# Mutating an antibody Fv against a sigma-24 subunit

The target was an RNA polymerase sigma-24 subunit of the ECF subfamily from Odoribacteraceae, or possibly one domain of it. The site was a helical surface mixing hydrophobic and charged side chains.

Target sequence: MQIPDSTICSLLNQGEEKGMEYLFTRYYKPLVLWAASFLNNIPQSEDLVQDFFIRLWEKRTQTSLQATTFKSFLYTSVRNLAFDRMEKKDPLRHATDLKSSDKAWEEYDTLEEEVLARVKNEIDKLPERSRQIMQCIYLQGLHYKETAAKLGISIATVNTLLVNALKKIRQAYPDITQNIILFLLLSDKKR

Starting Fv: VH: EVQLVQSGAEVKKPGESLKISCKGSGYTSTLYPVGWVRQMPGKGLEWMGIILTGLGIIRYSPSFQGQVTISADKSITTAYLQWSSLKASDTAMYYCARNDGDIPYAYWGQGTLVTVSS VL: DIVMTQTPLSSPVTLGQPASISCRSSQSLLDIYGIIWLSWLQQRPGQPPRLLIYDASNRLSGVPDRFSGSGAGTDFTLKISRVEAEDVGVYYCMQSVQVRGTFGGGTKVEIK

Structure prediction before any mutation:
């Protein structure tokens, strides 16, 4: 099962590096998915979460972490950092209404590693063209028209291949979301 | 007192490998970020990358991704910068630096001069 | 990446006179907690860089009070009120609002 928040908080408050190992193990993937729900860019979301972890460690002697609020603190902090990057990059971009949906992050926190491994395996089995389309749309954030132009194919072909690829992925996880796909396209490169 | 002591100057030929070191002392944690900075002769400072030792989180500048390898051995509080095949354009002074808490890059090593020539 | 642009490239100064160095970033260096992640470094001839100013305006302990930093957002200034011979060197601004930092191109301060 998952490492308790009380264990992580106790170790971090004591300045023990094992607390950072447990934080990474428990929260890295869910927080990256959470950040990606705002940024639509996995590399930027991984950078954001890694920066957050480094900063949290640097300030460990000045922070008194509480187990009862720890999860909310992590997700709120990452959301606020994501909003800041969105506003600096595109000030007209509307911040999400996630204040009205306090527990929206639970989907990302509770995904099982076995489910993620199955979905990744299905992505790896896709024909090269279908995987290229998914990389353009989910990893690079391109629209269908831009994807079609980059790959030298029609918009209709992009749509057909993407729909077929998503059907195959849904066989492994019927409730797949685009943020889970985003995360899995790059998950192996960071470990 | 935090100190960063780097390995000595190196004279190498193109194609040779090299690993230079940055040993820290005077702090109580083995989990700490160490940054690497290049300064080519007569030029400014270039940020190369950073490692958070212990976790192996490594961030590279895009210009240096794939060109060097940053690593660490936390048991001896040492970070490394390494090339598998040196080029003449790698001739430069290389610095390591680290934070003092949330004060960025408060401590600097003395530098390691790397000279790559035929 | 955040681009840091320094001006001037060179600042020849008569001893005892002021020097002023400008740094502009391509995006805000203010984080969500109100910290401005702008640092000023000094590199004397033949020496490693040395931190002078952090958080745009905070002098590191041991740095003379003739050095002052100011600015917010994207525009920052380092001032030396009365340049001394030991102030000769190259000055760099650096951002670390992201852990992946970037440096300005440097400003050489030299005595006329």
């Amino acid at each position: 099962m998952q490492i308790p928040d009380s264990t992580i908080c106790s170790l971090l408050n004591q300045g023990e590096e094992k607390g950072m190992e447990y934080l990474f193990t428990r929260y890295y993937k869910p927080l990256v998915l959470w950040a990606a729900s705002f940024l639509n860019n996995i590399p930027q979301s991984e950078d954001l979460v890694q920066d957050f972890f480094i900063r949290l460690w640097e300030k460990r002697t000045q922070t008194s972490l509480q187990a009862t609020t720890f999860k909310s603190f992590l997700y709120t902090s990452v959301r606020n950092l994501a909003f800041d990057r969105m506003e600096k990059k595109d000030p007209l971009r509307h911040a999400t209404d996630l204040k009205s949906s306090d527990k929206a992050w639970e989907e990302y926190d509770t995904l099982e590693e076995e489910v993620l491994a199955r979905v990744k395996n299905e992505i790896d089995k896709l024909p090269e063209r279908s995987r290229q389309i998914m990389q353009c749309i989910y990893l690079q954030g391109l629209h269908y028209k831009e994807t079609a132009a980059k790959l030298g194919i029609s918009i209709a072909t992009v749509n057909t291949l993407l729909v077929n690829a998503l059907k195959k992925i849904r066989q492994a996880y019927p409730d797949i979301t685009q943020n889970i796909i985003l995360f899995l396209l790059l998950s192996d490169k960071k470990r | 007192e935090v100190q960063l002591v780097q390995s000595g100057a190196e004279v190498k030929k193109p194609g040779e490998s090299l690993k230079i070191s940055c040993k820290g002392s005077g702090y109580t944690s083995t989990l700490y970020p160490v940054g690497w900075v290049r300064q080519m002769p007569g030029k400014g400072l270039e940020w190369m990358g950073i490692i958070l030792t212990g976790l192996g989180i490594i961030r590279y500048s895009p210009s240096f991704q794939g060109q060097v390898t940053i690593s660490a051995d936390k048991s001896i509080t040492t970070a490394y910068l390494q090339w598998s095949s040196l080029k003449a354009s790698d001739t430069a002074m290389y610095y390591c630096a680290r934070n003092d808490g949330d004060i960025p890059y408060a401590y600097w090593g003395q530098g390691t001069l790397v000279t790559v020539s035929s | 990446d955040i681009v840091m642009t320094q001006t001037p490239l060179s600042s020849p100064v008569t001893l005892g006179q002021p020097a002023s160095i400008s740094c502009r970033s391509s995006q805000s260096l203010l984080d969500i907690y109100g910290i401005i992640w702008l640092s000023w470094l000094q590199q004397r001839p033949g020496q490693p860089p040395r931190l002078l100013i952090y958080d745009a305006s905070n002098r590191l302990s041991g740095v003379p009070d003739r050095f002052s930093g100011s600015g917010a957002g994207t525009d920052f200034t380092l001032k030396i009120s009365r340049v001394e011979a030991e102030d000769v060197g190259v000055y760099y601004c650096m951002q670390s609002v992201q852990v992946r930092g970037t440096f300005g191109g440097g400003t050489k301060v030299e005595i006329k």

All structures were predictions, and each mutation's effect on binding was estimated from the modelled interface, not measured. Numbering ran sequentially along each chain.

Initially, heavy Leu31, Leu52, Leu55 and Ile57 covered a hydrophobic patch formed by target Met20, Phe24, Ile54 and Trp57. Heavy Arg59 paired with target Asp47 and Asp51, while light Trp37 lay against target Arg55.

## Heavy G54N and N99S

Together, heavy G54N and N99S were expected to hurt. Gly54 in CDR-H2 had no consistent contact, but Asn99 in CDR-H3 had hydrogen-bonded to target Glu58. The design could not be placed reliably on the target, so the cause was unclear, and the starting Fv remained the current lead.

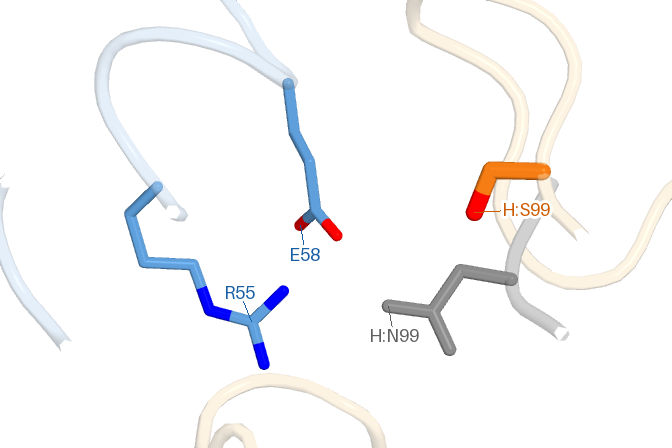
Heavy N99S near target Arg55 and Glu58, with the old side chain gray, the new one orange and target residues blue. The close-ups each come from a single predicted structure, whose polar contacts are dashed; a bond that most other predictions lack is treated as absent in the text.

## Heavy S29F with light L30V, I32S and Q98H

Heavy S29F with light L30V, I32S and Q98H was expected to make little difference. The small light Ser32 lost isoleucine's packing against target Asn80, Leu81 and Asp84, and light His98 only grazed the target. Heavy Phe29 and light Val30 found no lasting partner. A new backbone hydrogen bond between heavy Leu31 and target Arg60 may have offset the loss. None of the mutations was kept.

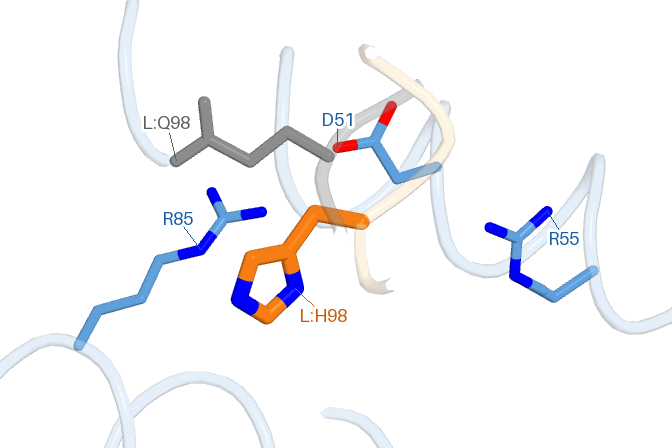
Light Q98H beside target Asp51, Arg55 and Arg85.

## Heavy T30D and L55T

Heavy T30D and L55T were expected to hurt and were dropped. Thr30 in CDR-H1 had hydrogen-bonded to target Glu17, and Leu55 in CDR-H2 had rested on target Met20. No dependable complex emerged, but aspartate could have repelled the glutamate, and threonine offered less hydrophobic surface.

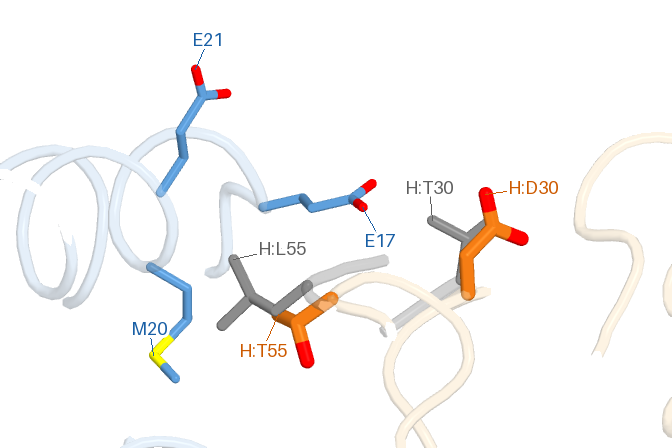
Heavy L55T and T30D with target Glu17, Met20 and Glu21.

## Heavy L52F with light S96E

Pairing heavy L52F with light S96E was expected to help, and this design became the current lead. Both positions kept their contacts: heavy Phe52 lay against target Ile54, and light Glu96 made a backbone hydrogen bond with target Arg55. The larger ring may have fitted the patch better, or the acid may have complemented the arginine.

Elsewhere, heavy Ile57 reached target Ile54, and heavy Arg59 and Asp102 gained hydrogen bonds to target Gln50 and Lys59, respectively. Heavy Leu55 slipped off target Met20.

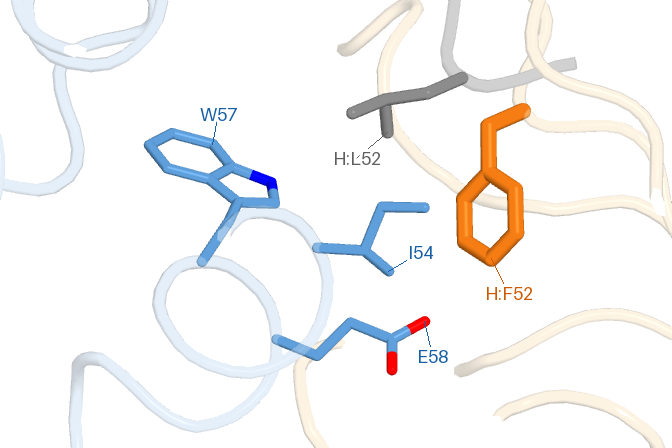
Heavy L52F beside target Ile54, Trp57 and Glu58.

## Heavy L31R and D102N

Heavy L31R plus D102N was expected to hurt badly and was discarded. Heavy Leu31 had nestled against target Glu17, Met20 and Trp57, while heavy Asp102 had hydrogen-bonded to target Lys59, Thr61 and Gln62. Putting a charge on the hydrophobic patch was a plausible cause, though the modelled arrangement was too uncertain to confirm it.

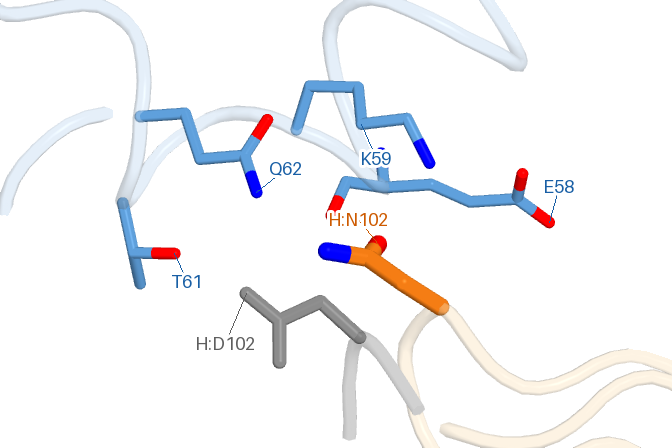
Heavy D102N with target Glu58, Lys59, Thr61 and Gln62.

## Heavy L55F with light I35W

From heavy L55F and light I35W, no real change was expected. Heavy Phe55 spread beyond target Phe24 to Met20, Ile54 and Trp57. Light Trp35 stayed against target Lys59 and Gln62 and added a hydrogen bond to the latter. The richer contacts did not explain the flat result, and the current lead stood.

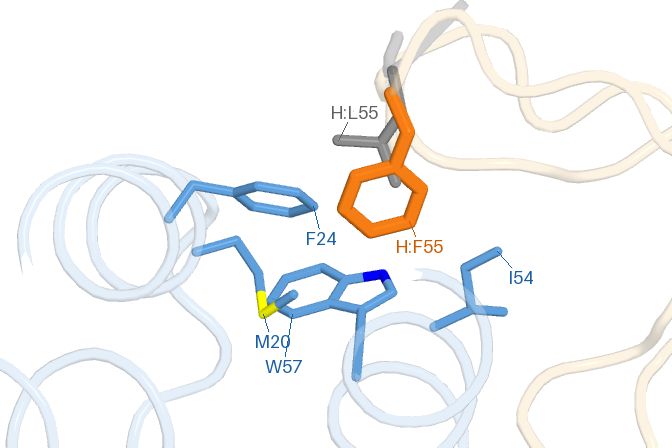
Heavy L55F among target Met20, Phe24, Ile54 and Trp57.

## Heavy R59Y and D102A with light D55W and V97W

Combining heavy R59Y and D102A with light D55W and V97W was expected to hurt severely. The mutations removed the charges linking heavy Arg59 to target Asp47 and Asp51, and light Asp55 to target Lys59. Heavy Ala102 could make no side-chain hydrogen bonds, and light Trp97 added bulk where valine had brushed target Arg55. Lost charge pairing may have mattered, but the design yielded no trustworthy complex and was set aside.

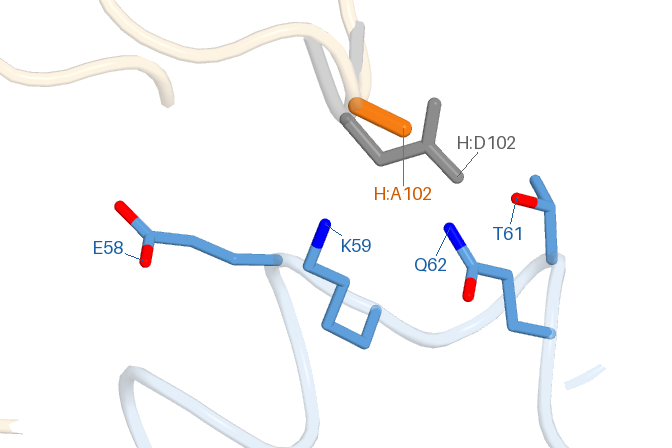
Heavy D102A, overlaid on the earlier design's pose, with target Glu58, Lys59, Thr61 and Gln62.

## Heavy Y32R and F52L with light W37V and E96S

Heavy Y32R and F52L with light W37V and E96S were expected to hurt greatly, and none was kept. They reversed both accepted mutations and removed the light Trp37 ring from target Arg55 and Lys59. Heavy Tyr32 had lacked a regular partner. Valine probably could not cover those long side chains, but the design's placement was uncertain and no single cause could be assigned.

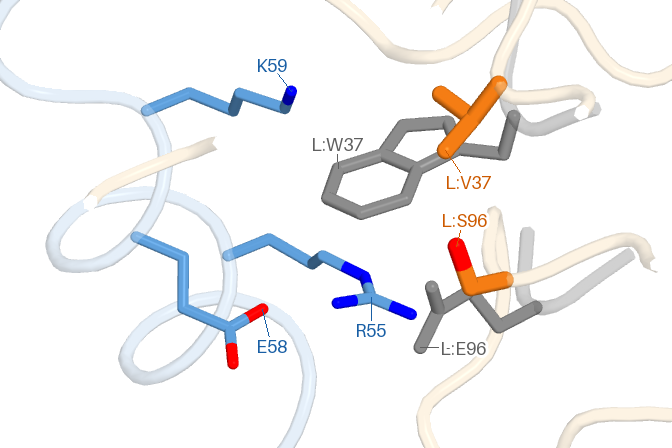
Light W37V and E96S, overlaid on the earlier design's pose, with target Arg55, Glu58 and Lys59.

## Heavy Y32E with light Q98R

Heavy Y32E with light Q98R was expected neither to help nor to hurt. Heavy position 32 still made no persistent contact. Where glutamine had skimmed the surface, light Arg98 formed a salt bridge with target Asp84 but also approached target Arg85 and Lys88. Attraction and repulsion may have cancelled, and the current lead was retained.

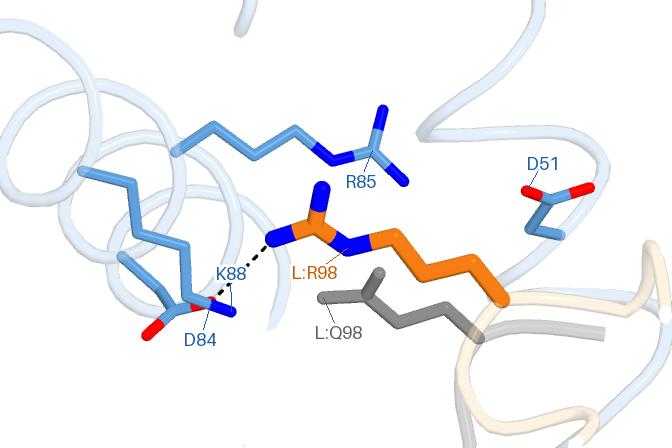
Light Q98R near target Asp51, Asp84, Arg85 and Lys88.

## Heavy S29G, Y32E, F52P and L55I

As a set, heavy S29G, Y32E, F52P and L55I were expected to hurt and went no further. Heavy Pro52 still met target Ile54, heavy Ile55 covered target Met20, Ile54 and Trp57, and heavy Glu32 grazed target Arg60. However, heavy positions 29 and 30 lost their hydrogen bonds to target Glu17. Glycine and proline may have disturbed the loop shapes.

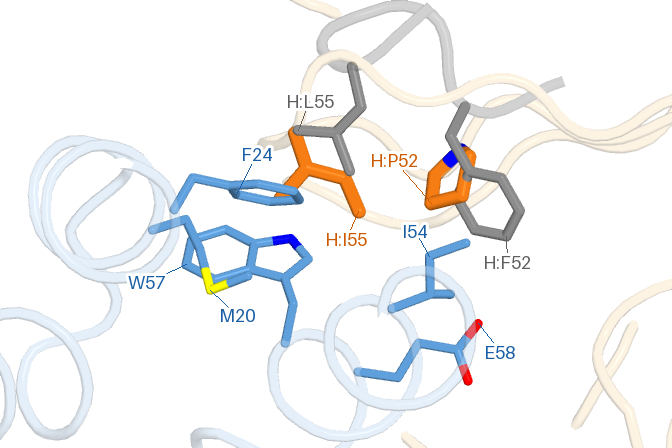
Heavy L55I and F52P with target Met20, Phe24, Ile54 and Trp57.

## Heavy F52Y and D102N

With heavy F52Y and D102N, binding was expected to stay about level, and neither was adopted. Heavy Tyr52 kept target Ile54 and added a hydrogen bond to target Glu58. Heavy Asn102 held target Gln62 but released Lys59 and Thr61. Tolerance of D102N here suggested that heavy L31R had driven the earlier setback.

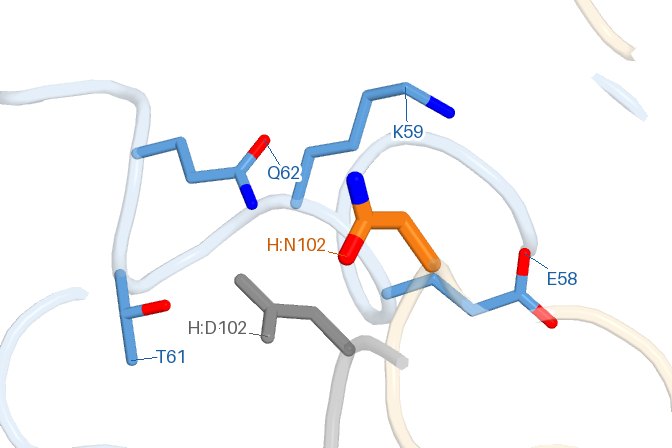
Heavy D102N beside target Glu58, Lys59, Thr61 and Gln62.

## Heavy S29D and L55Y

Heavy S29D and L55Y were expected to help, so both entered the current lead. Heavy Asp29 gave up serine's hydrogen bond to target Glu17, while heavy Tyr55 covered target Met20 as well as Phe24. A ring with a polar tip may have suited the patch's edge, since phenylalanine had brought no clear gain, although neither ring was tested alone.

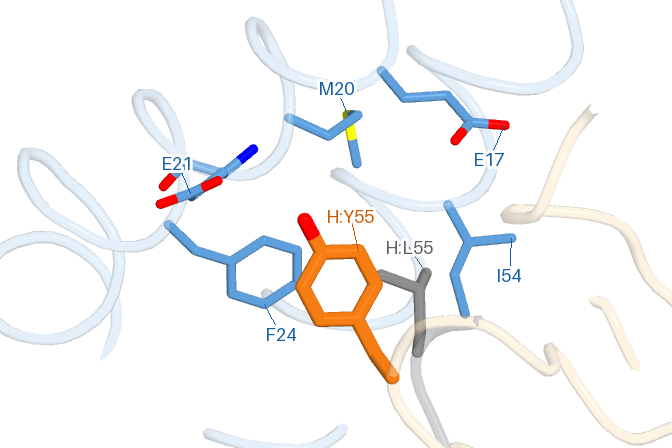
Heavy L55Y with target Glu17, Met20, Glu21 and Phe24.

## Heavy T30H, L31W and Y55V with light D55Y

The design carrying heavy T30H, L31W and Y55V with light D55Y was expected to hurt and was dropped. Heavy His30 lost threonine's hydrogen bonds to target Glu17, and the short heavy Val55 scarcely reached target Met20 and Phe24. These losses seemed the likeliest causes, as heavy Trp31 preserved leucine's packing and light Tyr55 merely added a glancing contact with target Lys59.

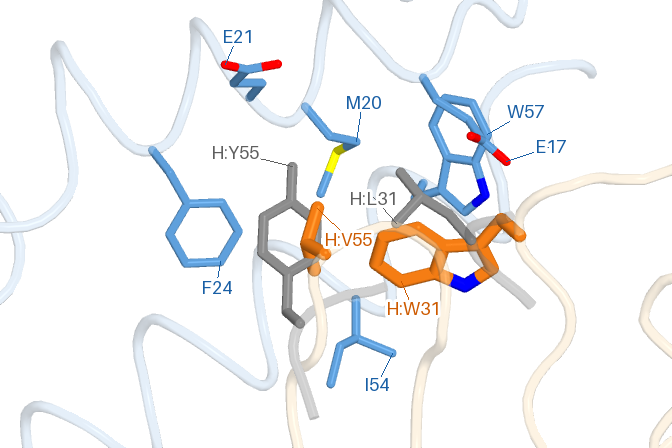
Heavy L31W and Y55V with target Glu17, Met20, Phe24 and Trp57.

## Heavy P33V and N99S

Heavy P33V and N99S, expected to help, were carried forward. Heavy Val33 only brushed target Ile54 and Glu58, much as proline had brushed Glu58. Heavy Asn99 no longer had a stable contact, and serine made none. The effect may have been indirect: heavy Phe52 gained packing against target Met20 and Trp57, and light Tyr33 hydrogen-bonded to target Ser77.

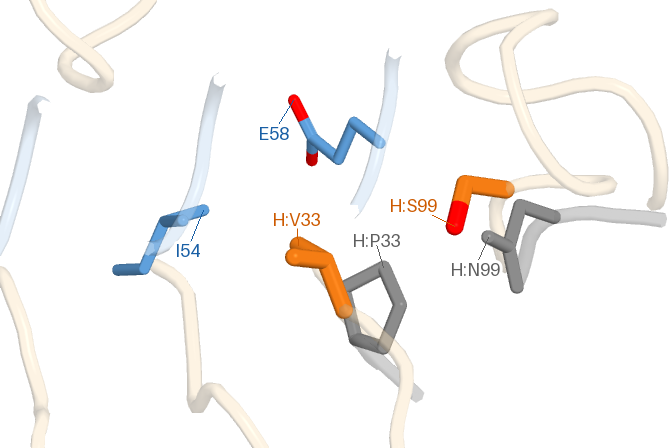
Heavy P33V and N99S near target Ile54 and Glu58.

## Heavy D102S and Y105F with light I35E and E96N

Heavy D102S and Y105F with light I35E and E96N were expected to help, and all were kept. Heavy Ser102 retained hydrogen bonds to target Gln62 and the Glu58 backbone, lost those to Lys59 and Thr61, and settled against Glu58. Removing an acid beside that glutamate may have eased repulsion, although D102N had shown no benefit. Light Asn96 preserved the backbone bond with target Arg55, light Glu35 remained marginal, and heavy Phe105 stayed out of contact. The contacts did not clearly explain the gain.

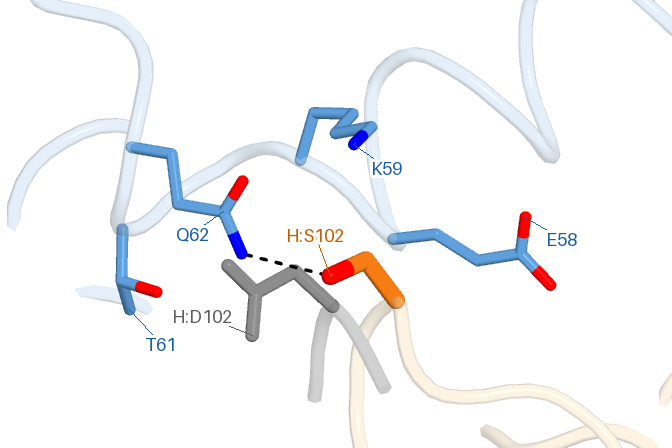
Heavy D102S with target Glu58, Lys59, Thr61 and Gln62.

## The resulting Fv and the target's preferences

Best design overall: VH: EVQLVQSGAEVKKPGESLKISCKGSGYTDTLYVVGWVRQMPGKGLEWMGIIFTGYGIIRYSPSFQGQVTISADKSITTAYLQWSSLKASDTAMYYCARSDGSIPFAYWGQGTLVTVSS VL: DIVMTQTPLSSPVTLGQPASISCRSSQSLLDIYGEIWLSWLQQRPGQPPRLLIYDASNRLSGVPDRFSGSGAGTDFTLKISRVEAEDVGVYYCMQNVQVRGTFGGGTKVEIK

It carried heavy S29D, P33V, L52F, L55Y, N99S, D102S and Y105F with light I35E and S96N. Its interface was modelled with confidence, and it was predicted to bind far better than the starting Fv.

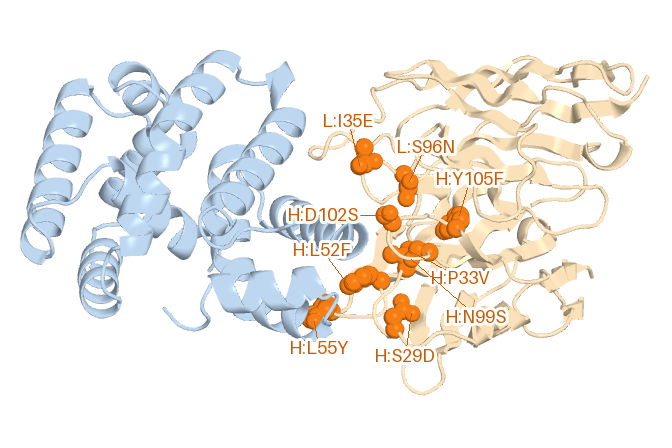
The final complex, with the target pale blue, the Fv pale orange and mutated side chains as orange spheres.

The predictions favored hydrophobic cover over target Met20, Phe24, Ile54 and Trp57, supplied by heavy Leu31 and Ile57 and the rings of heavy Phe52 and Tyr55. Around it, they favored polar partners: heavy Thr30 for target Glu17, positive heavy Arg59 for target Asp47 and Asp51, and small heavy Ser102 for target Glu58 and Gln62.

In the preferred light chain, Trp37 lay across target Arg55 and Lys59, Val99 met target Asp51 and Arg55, and Ile32 and Tyr33 covered target Leu81 and Phe73, respectively. Light position 96 kept its backbone bond with serine, glutamate or asparagine.

Although mutations were always tested in groups, the predictions disfavored designs that put a charge at heavy 31, replaced heavy Thr30 or Arg59, shrank light Trp37, or placed threonine, valine or isoleucine at heavy 55.